Engineer: The target is a carrier domain-containing protein from Streptomycetaceae.

Target sequence: MTQHNATEIDRIVLDYLASHSTDSEPAREEDLFETGRVNSLFAIQLMSFLESRFGVEVDVDDLNLRNFASIAKITDFVQRKQLEADPA

Starting minibinder sequence: MSDKEALRILDFLVFFSVYLAGKAKNQEEKNGKISEHMWKKMIALYQFIISTIRKIQREGTYPEELERLMNDLIKLYKKLLKETKRRYKKSIN

Computed backbone of the complex, before any changes:
């Protein structure tokens, strides 16, 4: 399992969003649900992608849409879960 | 919270429950059984969904149709929870 820095995670997530939309790239702090860029079904697809791409697991304790509401929050979530999976 | 926010949360929880059940089914097909971790995760999820819907109902006032949907979802997840607990207990006995 490869650890990723925040810039790498940002880019990977942004590329995933671009592959599913023709919209311009969101700002890092932009709320993806309030602006309509993502909906609940896409959030599940995103979670599946994050689990597979980064080798992390979304637990029941993580089920808060705020964790996935922006690029910044998604990156923070992945980093936290990677540390849990591979504590140094 | 608003009706829109409540519906968004309900959609998310329902879709995640279907996603997790699908992973459990895939695990069973590949490995011949569902892992203890997965059973416990499904049980915890169904409890969380019921609790969350009840919290939404306590903290807001919603149209009759949305309240009916929320009550129906609680009934559904109570049934799923009971059945999942039964299947889990069979799997370890």
């Amino acid at each position: 399992m490869t650890q990723h820095n925040a810039t790498e995670i940002d880019r990977i997530v942004l590329d995933y969003l671009a592959s599913h939309s023709t919209d311009s790239e969101p700002a890092r702090e932009e709320d993806l649900f309030e602006t309509g860029r993502v909906n609940s079904l896409f959030a599940i697809q995103l979670m599946s992608f994050l689990e597979s791409r980064f080798g992390v697991e979304v637990d029941v304790d993580d089920l808060n849409l705020r964790n996935f509401a922006s690029i910044a929050k998604i990156t923070d979530f992945v980093q936290r879960k990677q540390l849990e999976a591979d504590p140094a | 919270m608003s009706d829109k926010e409540a519906l968004r949360i309900l959609d998310f929880l329902v879709f995640f429950s279907v996603y997790l059940a699908g992973k459990a089914k895939n695990q069973e097909e590949k490995n011949g059984k569902i892992s203890e971790h997965m059973w416990k995760k499904m049980i915890a999820l169904y409890q969380f969904i019921i609790s969350t819907i009840r919290k939404i109902q306590r903290e807001g006032t919603y149209p009759e149709e949305l309240e009916r949907l929320m009550n129906d979802l609680i009934k559904l997840y109570k049934k799923l929870l009971k059945e999942t607990k039964r299947r889990y207990k069979k799997s370890i006995n």

Analyst: All structures and binding effects here are computed, not measured, and would need experiments to confirm them.

Engineer: Would a binder mutant with F16->Y and K30->Q bind better or worse than the starting design?

Analyst: Better, by prediction, so it becomes the parent for further mutations. In binder helix 1, F16 rests against target I44, M47, V58 and L63. Tyrosine stays against I44, M47 and L63 and forms a hydrogen bond to the V58 backbone. Binder position 30, in the same helix, has no lasting contact before or after. The new bond may explain the gain, but the mutations are not separated.

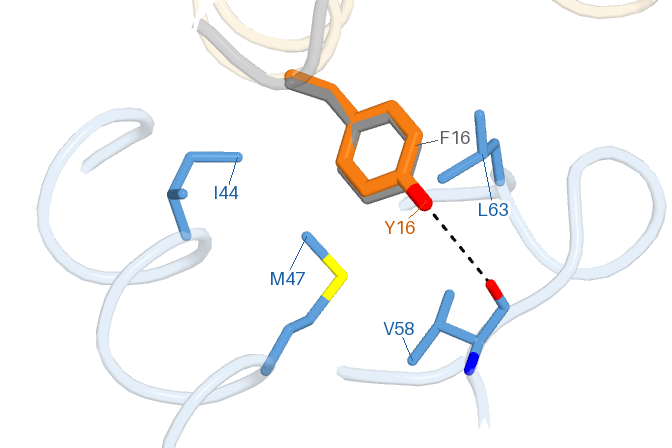
Binder F16->Y beside target I44, M47, V58 and L63, with the old side chain gray, the new one orange and target residues blue. The close-ups each come from a single predicted structure, whose polar contacts are dashed; only those that persist from model to model count as bonds in the text.

Engineer: What's the verdict on F15->Y, Y16->F and F48->H?

Analyst: Unfavorable, with weaker predicted binding, so the parent stays. In binder helix 1, either ring at 15 lies against target S40, L41 and I44, while F16 gives up the hydrogen bond to target V58. In helix 2, the more polar H48 keeps target V60 but loses L63. Either loss could matter, and a new contact between binder L13 and target L63 evidently does not compensate.

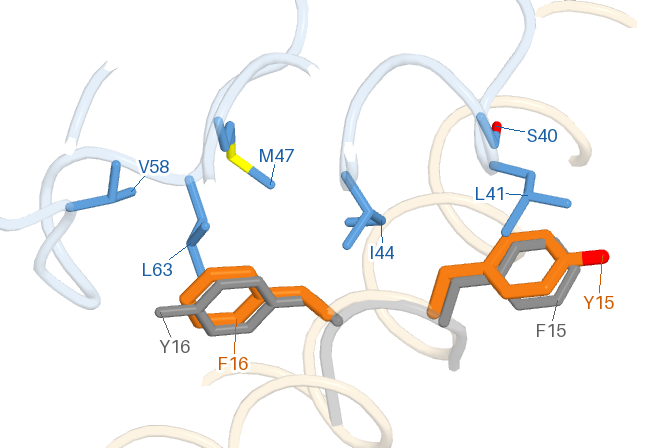
Binder Y16->F and F15->Y near target S40, L41, I44, M47, V58 and L63.

Engineer: Is combining D11->A, K23->R and F48->I harmful or helpful?

Analyst: Very harmful, apparently, and no reliable bound arrangement is predicted. In the parent, binder D11 grazes target S40, binder K23 forms a salt bridge with target E51, and binder F48 covers target V60 and L63. Arginine keeps the positive charge, so losing the aromatic ring is a plausible cause, though no mutation can be singled out.

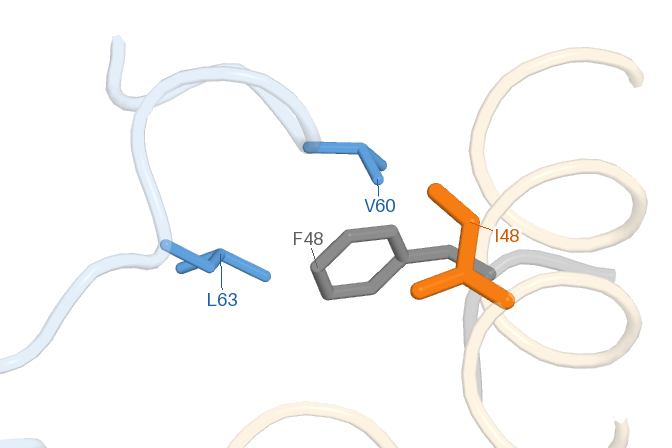
Binder F48->I with target V60 and L63.

Engineer: Are F12->I and K23->Y tolerated without loss of affinity?

Analyst: No, predicted affinity drops steeply, and the mutant's placement is uncertain. Binder F12, in helix 1, normally fits a hydrophobic patch of target A43, I44, M47, L63 and L65. The smaller, branched isoleucine may fill it poorly, while tyrosine at binder 23 lacks the charge that pairs with target E51. Both could contribute.

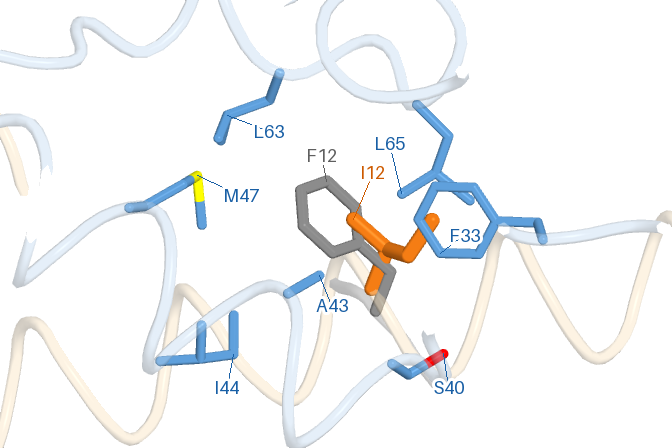
Binder F12->I, overlaid on the parent's pose, among target residues including A43, I44, M47, L63 and L65.

Engineer: Do I9->V, D11->Q and F12->K bring about stronger binding than the parent's?

Analyst: No, modelled binding weakens greatly, with no dependable complex to inspect. In the parent's helix 1, I9 only brushes target L65, and D11 only brushes target S40. That makes F12->K the likeliest culprit, since it would put a charge into the hydrophobic patch.

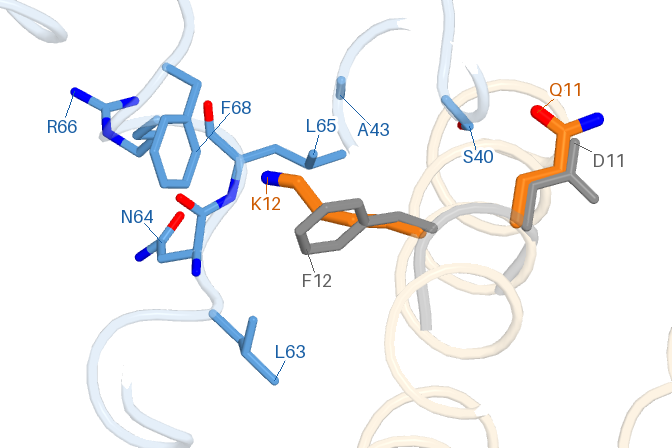
Binder F12->K and D11->Q, overlaid on the parent's pose, near target residues including S40, A43, L63 and L65.

Engineer: Would the K75->P mutant bind better or worse than the parent?

Analyst: Better in the prediction, and it becomes the new parent. Binder position 75 lies in helix 3, where neither residue holds a contact with the target. Elsewhere, binder L13 comes to rest on target L63. Proline tends to bend or break helices, so a shift in the fold is conceivable, but the contacts do not really explain the gain.

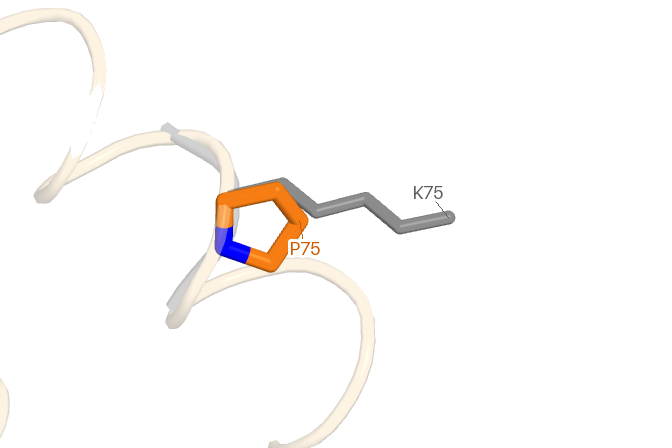
Binder K75->P, with no target residue close enough to draw.

Engineer: What's the verdict on A44->K?

Analyst: Strongly favorable: predicted binding improves greatly, and the mutation is carried forward. In binder helix 2, A44 hardly reaches target V60. Lysine lies against V60 and forms a salt bridge with target D61. It seems well matched to this spot, offering a hydrocarbon stem to the valine and a positive tip to the neighboring acid.

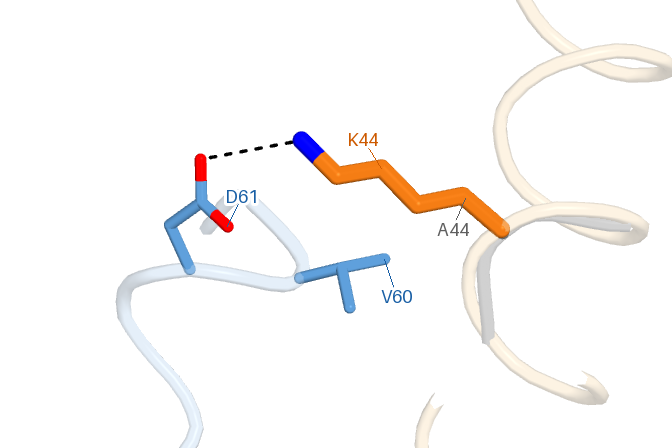
Binder A44->K with target V60 and D61.

Engineer: Is F48->L harmful or helpful?

Analyst: Harmful, going by the prediction, so F48 stays. In the current parent, this helix 2 residue leans on target V60, and leucine does too. With the partner unchanged, the cause is unclear, though the broad ring may cover the valine more fully.

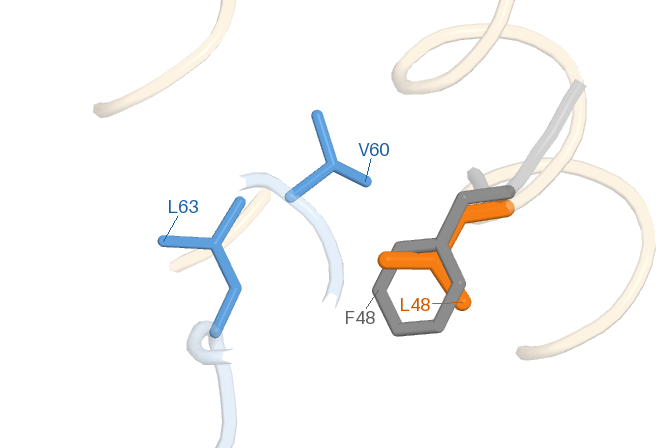
Binder F48->L with target V60 and L63.

Engineer: Is H37->S together with F48->L tolerated without loss of affinity?

Analyst: No, a great deal of predicted affinity is lost. Binder H37, in helix 2, sits against target E57 and hydrogen-bonds to it, whereas the short serine makes no stable contact. Binder L48 still meets target V60, but binder R8 loses a backbone hydrogen bond with target S40. Since F48->L alone costs less, the histidine probably matters.

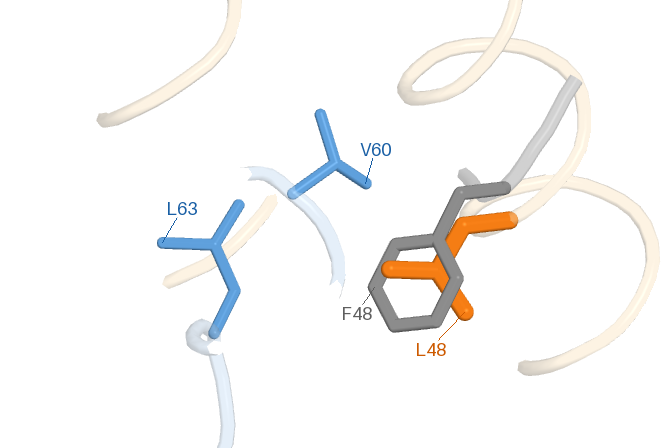
The binder's F48->L mutation beside target V60 and L63.

Engineer: Does F15->Y alone bring about stronger binding?

Analyst: No, expected binding roughly matches the parent's, and the mutation is not adopted. Both rings lie against target S40, L41 and I44, and the hydroxyl gains no partner. This suggests that the earlier loss with F15->Y, Y16->F and F48->H comes from binder position 16, 48 or both.

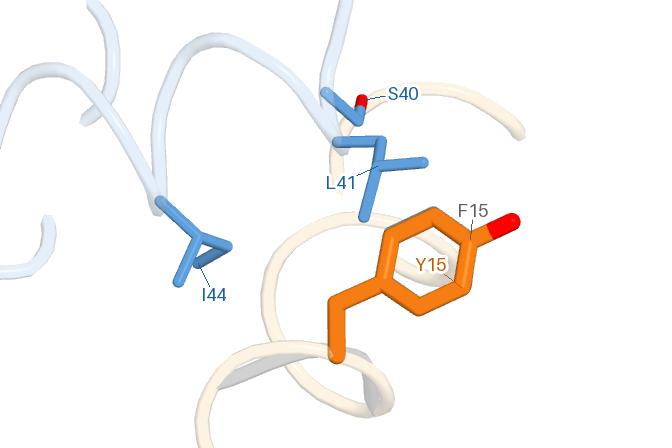
Binder F15->Y with target S40, L41 and I44.

Engineer: Would the binder do better or worse with S51->A?

Analyst: Neither; predicted binding is about the same, and the parent stands. Neither serine nor alanine at this helix 2 position engages the target consistently, so removing the hydroxyl presumably costs the interface little.

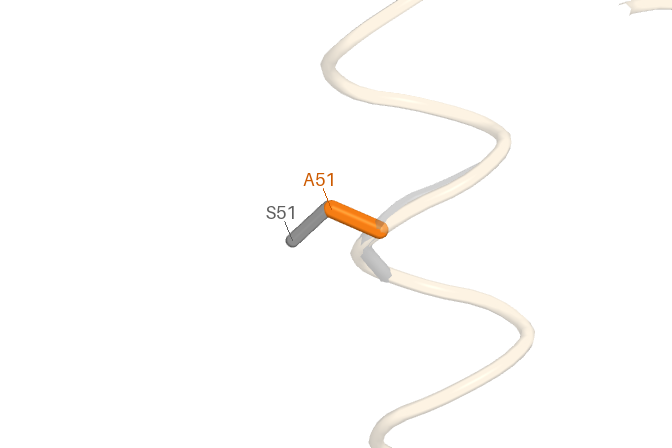
Binder S51->A, with no target residue near enough to show.

Engineer: What's the verdict on I9->V, L10->V and F15->Y?

Analyst: Favorable: computed binding improves, and all three helix 1 mutations enter the parent. Binder V9 skims target L65 as isoleucine does, position 10 remains without a regular partner, and Y15 keeps target S40, L41 and I44. Because F15->Y alone is neutral, the valines or the combination may be responsible, but the contacts do not reveal how.

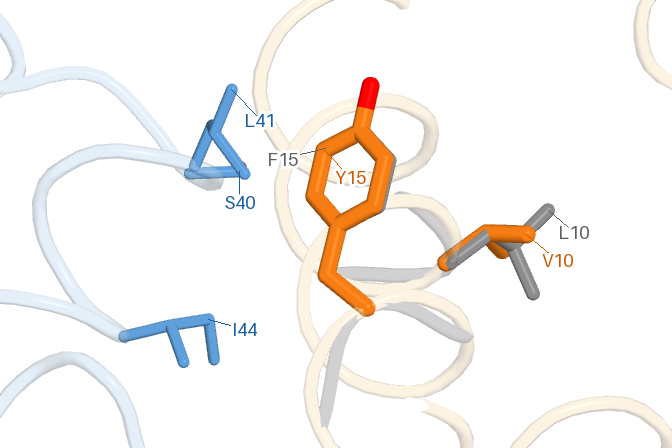
Binder F15->Y and L10->V, shown with target S40, L41 and I44.

Engineer: Are R8->W, V9->L and D11->E harmful or helpful together?

Analyst: Harmful, the prediction suggests. Binder R8, in helix 1, lies against target F33 and L65, with a salt bridge to E34 and a backbone hydrogen bond to S40. Tryptophan loses those polar links, keeps target F33 and L65, spreads over N39, S40 and A43, and hydrogen-bonds to the V38 backbone.

Binder L9 also settles on target L65, and binder L45 on target V60, while binder E11 and K4 hydrogen-bond to target S40 and the E34 backbone, respectively. However, binder F12 loses target L65, and binder L13 loses target L63. The added contacts seem not to repay the lost salt bridge and disturbed central packing.

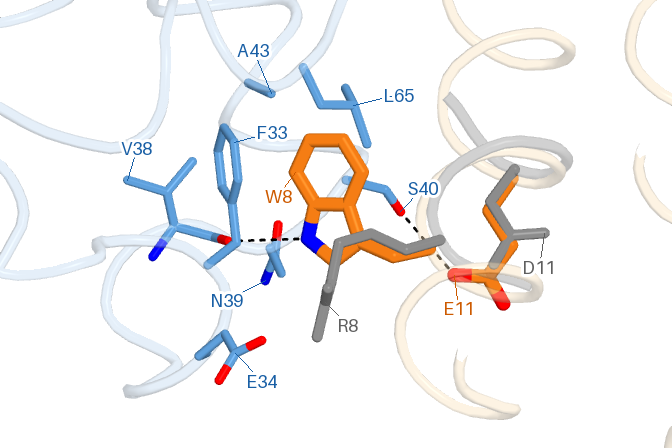
Binder R8->W and D11->E near target F33, E34, V38, N39, S40, A43 and L65.

Engineer: Can the binder take Y16->F and K44->S without losing affinity?

Analyst: No, predicted affinity falls. In this parent, Y16 no longer shows its hydrogen bond to target V58, and either ring contacts target I44, M47 and L63. The clearer change is at binder 44, where serine scarcely reaches target V60 and loses the salt bridge to D61. That is the likelier cause, consistent with the gain from A44->K.

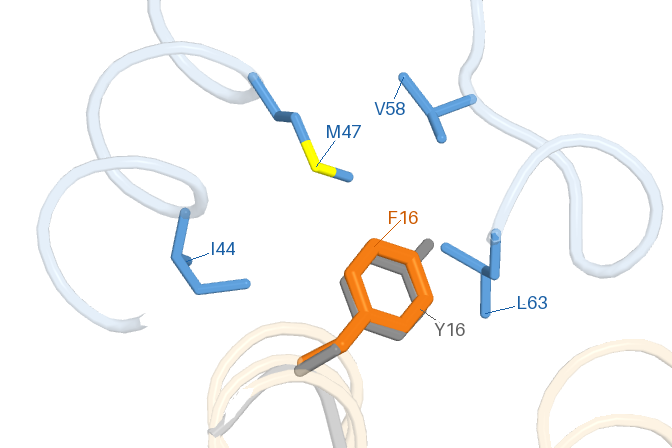
Binder Y16->F with target I44, M47, V58 and L63.

Engineer: Do V9->M, Y16->K and F48->M produce stronger binding than the parent's?

Analyst: No, binding is predicted to be far weaker, and the mutant cannot be placed with confidence. Binder V9 is marginal at target L65, but Y16 covers target I44, M47 and L63, and F48 covers target V60. Removing both rings while bringing a charge to a nonpolar surface probably undermines the fit, though each mutation's share is unknown.

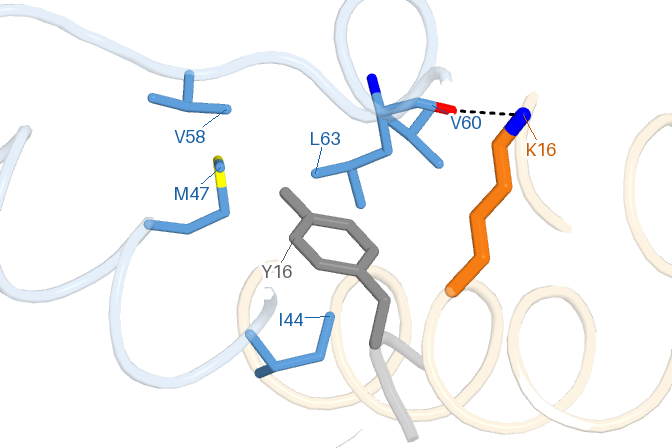
Binder Y16->K with target I44, M47, V58, V60 and L63.

Engineer: Would the F12->D mutant bind better or worse than the parent?

Analyst: Far worse by prediction, with no trustworthy bound structure. This mutation isolates binder position 12. Short, charged aspartate is a poor substitute for a ring against target A43, I44, M47, L63 and L65. With the isoleucine and lysine mutants, it suggests that the site needs both bulk and hydrophobicity.

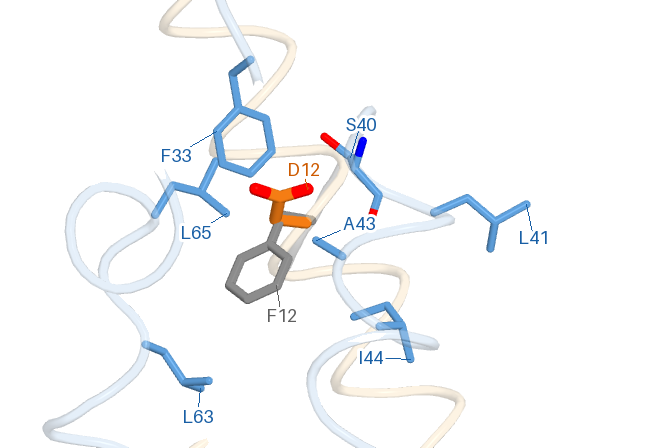
Binder F12->D, overlaid on the parent's pose, near target residues including A43, I44, L63 and L65.

Engineer: What's the verdict on Y19->Q?

Analyst: Very unfavorable, with much weaker predicted binding. Binder Y19, in helix 1, rests on target I44 and S48 and hydrogen-bonds to target E51. Glutamine retains only a glancing contact with I44. Binder L13 also loses target L63, and binder Y16 loses target M47, so the ring may help seat the helix. Binder E5 no longer sits near the like-charged target E34, but any relief is apparently too small.

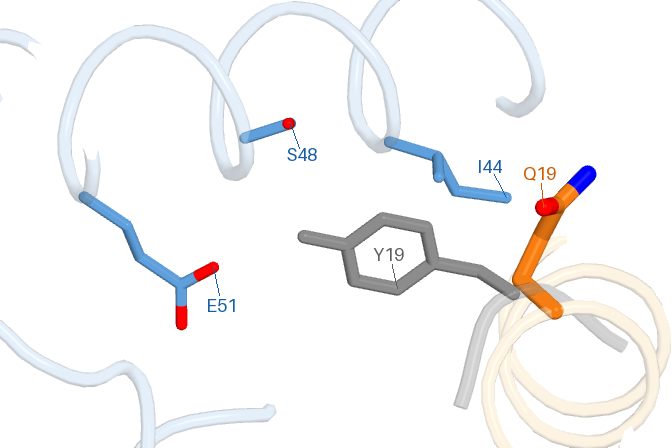
Binder Y19->Q with target I44, S48 and E51.

Engineer: Which design comes out best overall?

Analyst: The one carrying I9->V, L10->V, F15->Y, F16->Y, K30->Q, A44->K and K75->P. It is predicted to bind far better than the start, with a confidently modelled interface.

Final sequence: MSDKEALRVVDFLVYYSVYLAGKAKNQEEQNGKISEHMWKKMIKLYQFIISTIRKIQREGTYPEELERLMNDLIPLYKKLLKETKRRYKKSIN

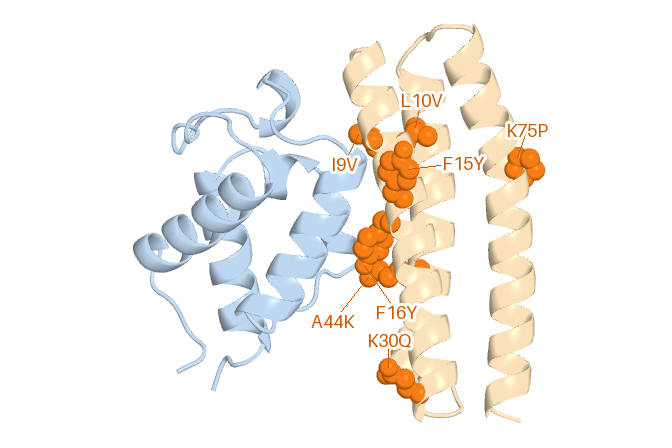
The whole final complex, with the target pale blue, the binder pale orange and side chains that differ from the start as orange spheres.

Engineer: What does this target want from a binder?

Analyst: The predictions favor an aromatic face on binder helix 1, set against the hydrophobic surface around target I44, M47 and L63. That means phenylalanine at binder 12, phenylalanine or tyrosine at 15, and tyrosine at 19 and probably at 16. On helix 2, they favor phenylalanine at 48 over target V60.

Around that core, they favor partners for the target's acids. The clearest is binder K44, which reaches both target V60 and D61. Binder H37 and K41 meet target E57, binder R8 meets target E34, and binder K23 meets target E51, though none of these is mutated alone.

They disfavor shrinking the core rings, replacing them with charges, or trading salt bridges for more contacts at the edge. The gains with K75->P and the valine-containing mutant remain unexplained, so they offer no general rule.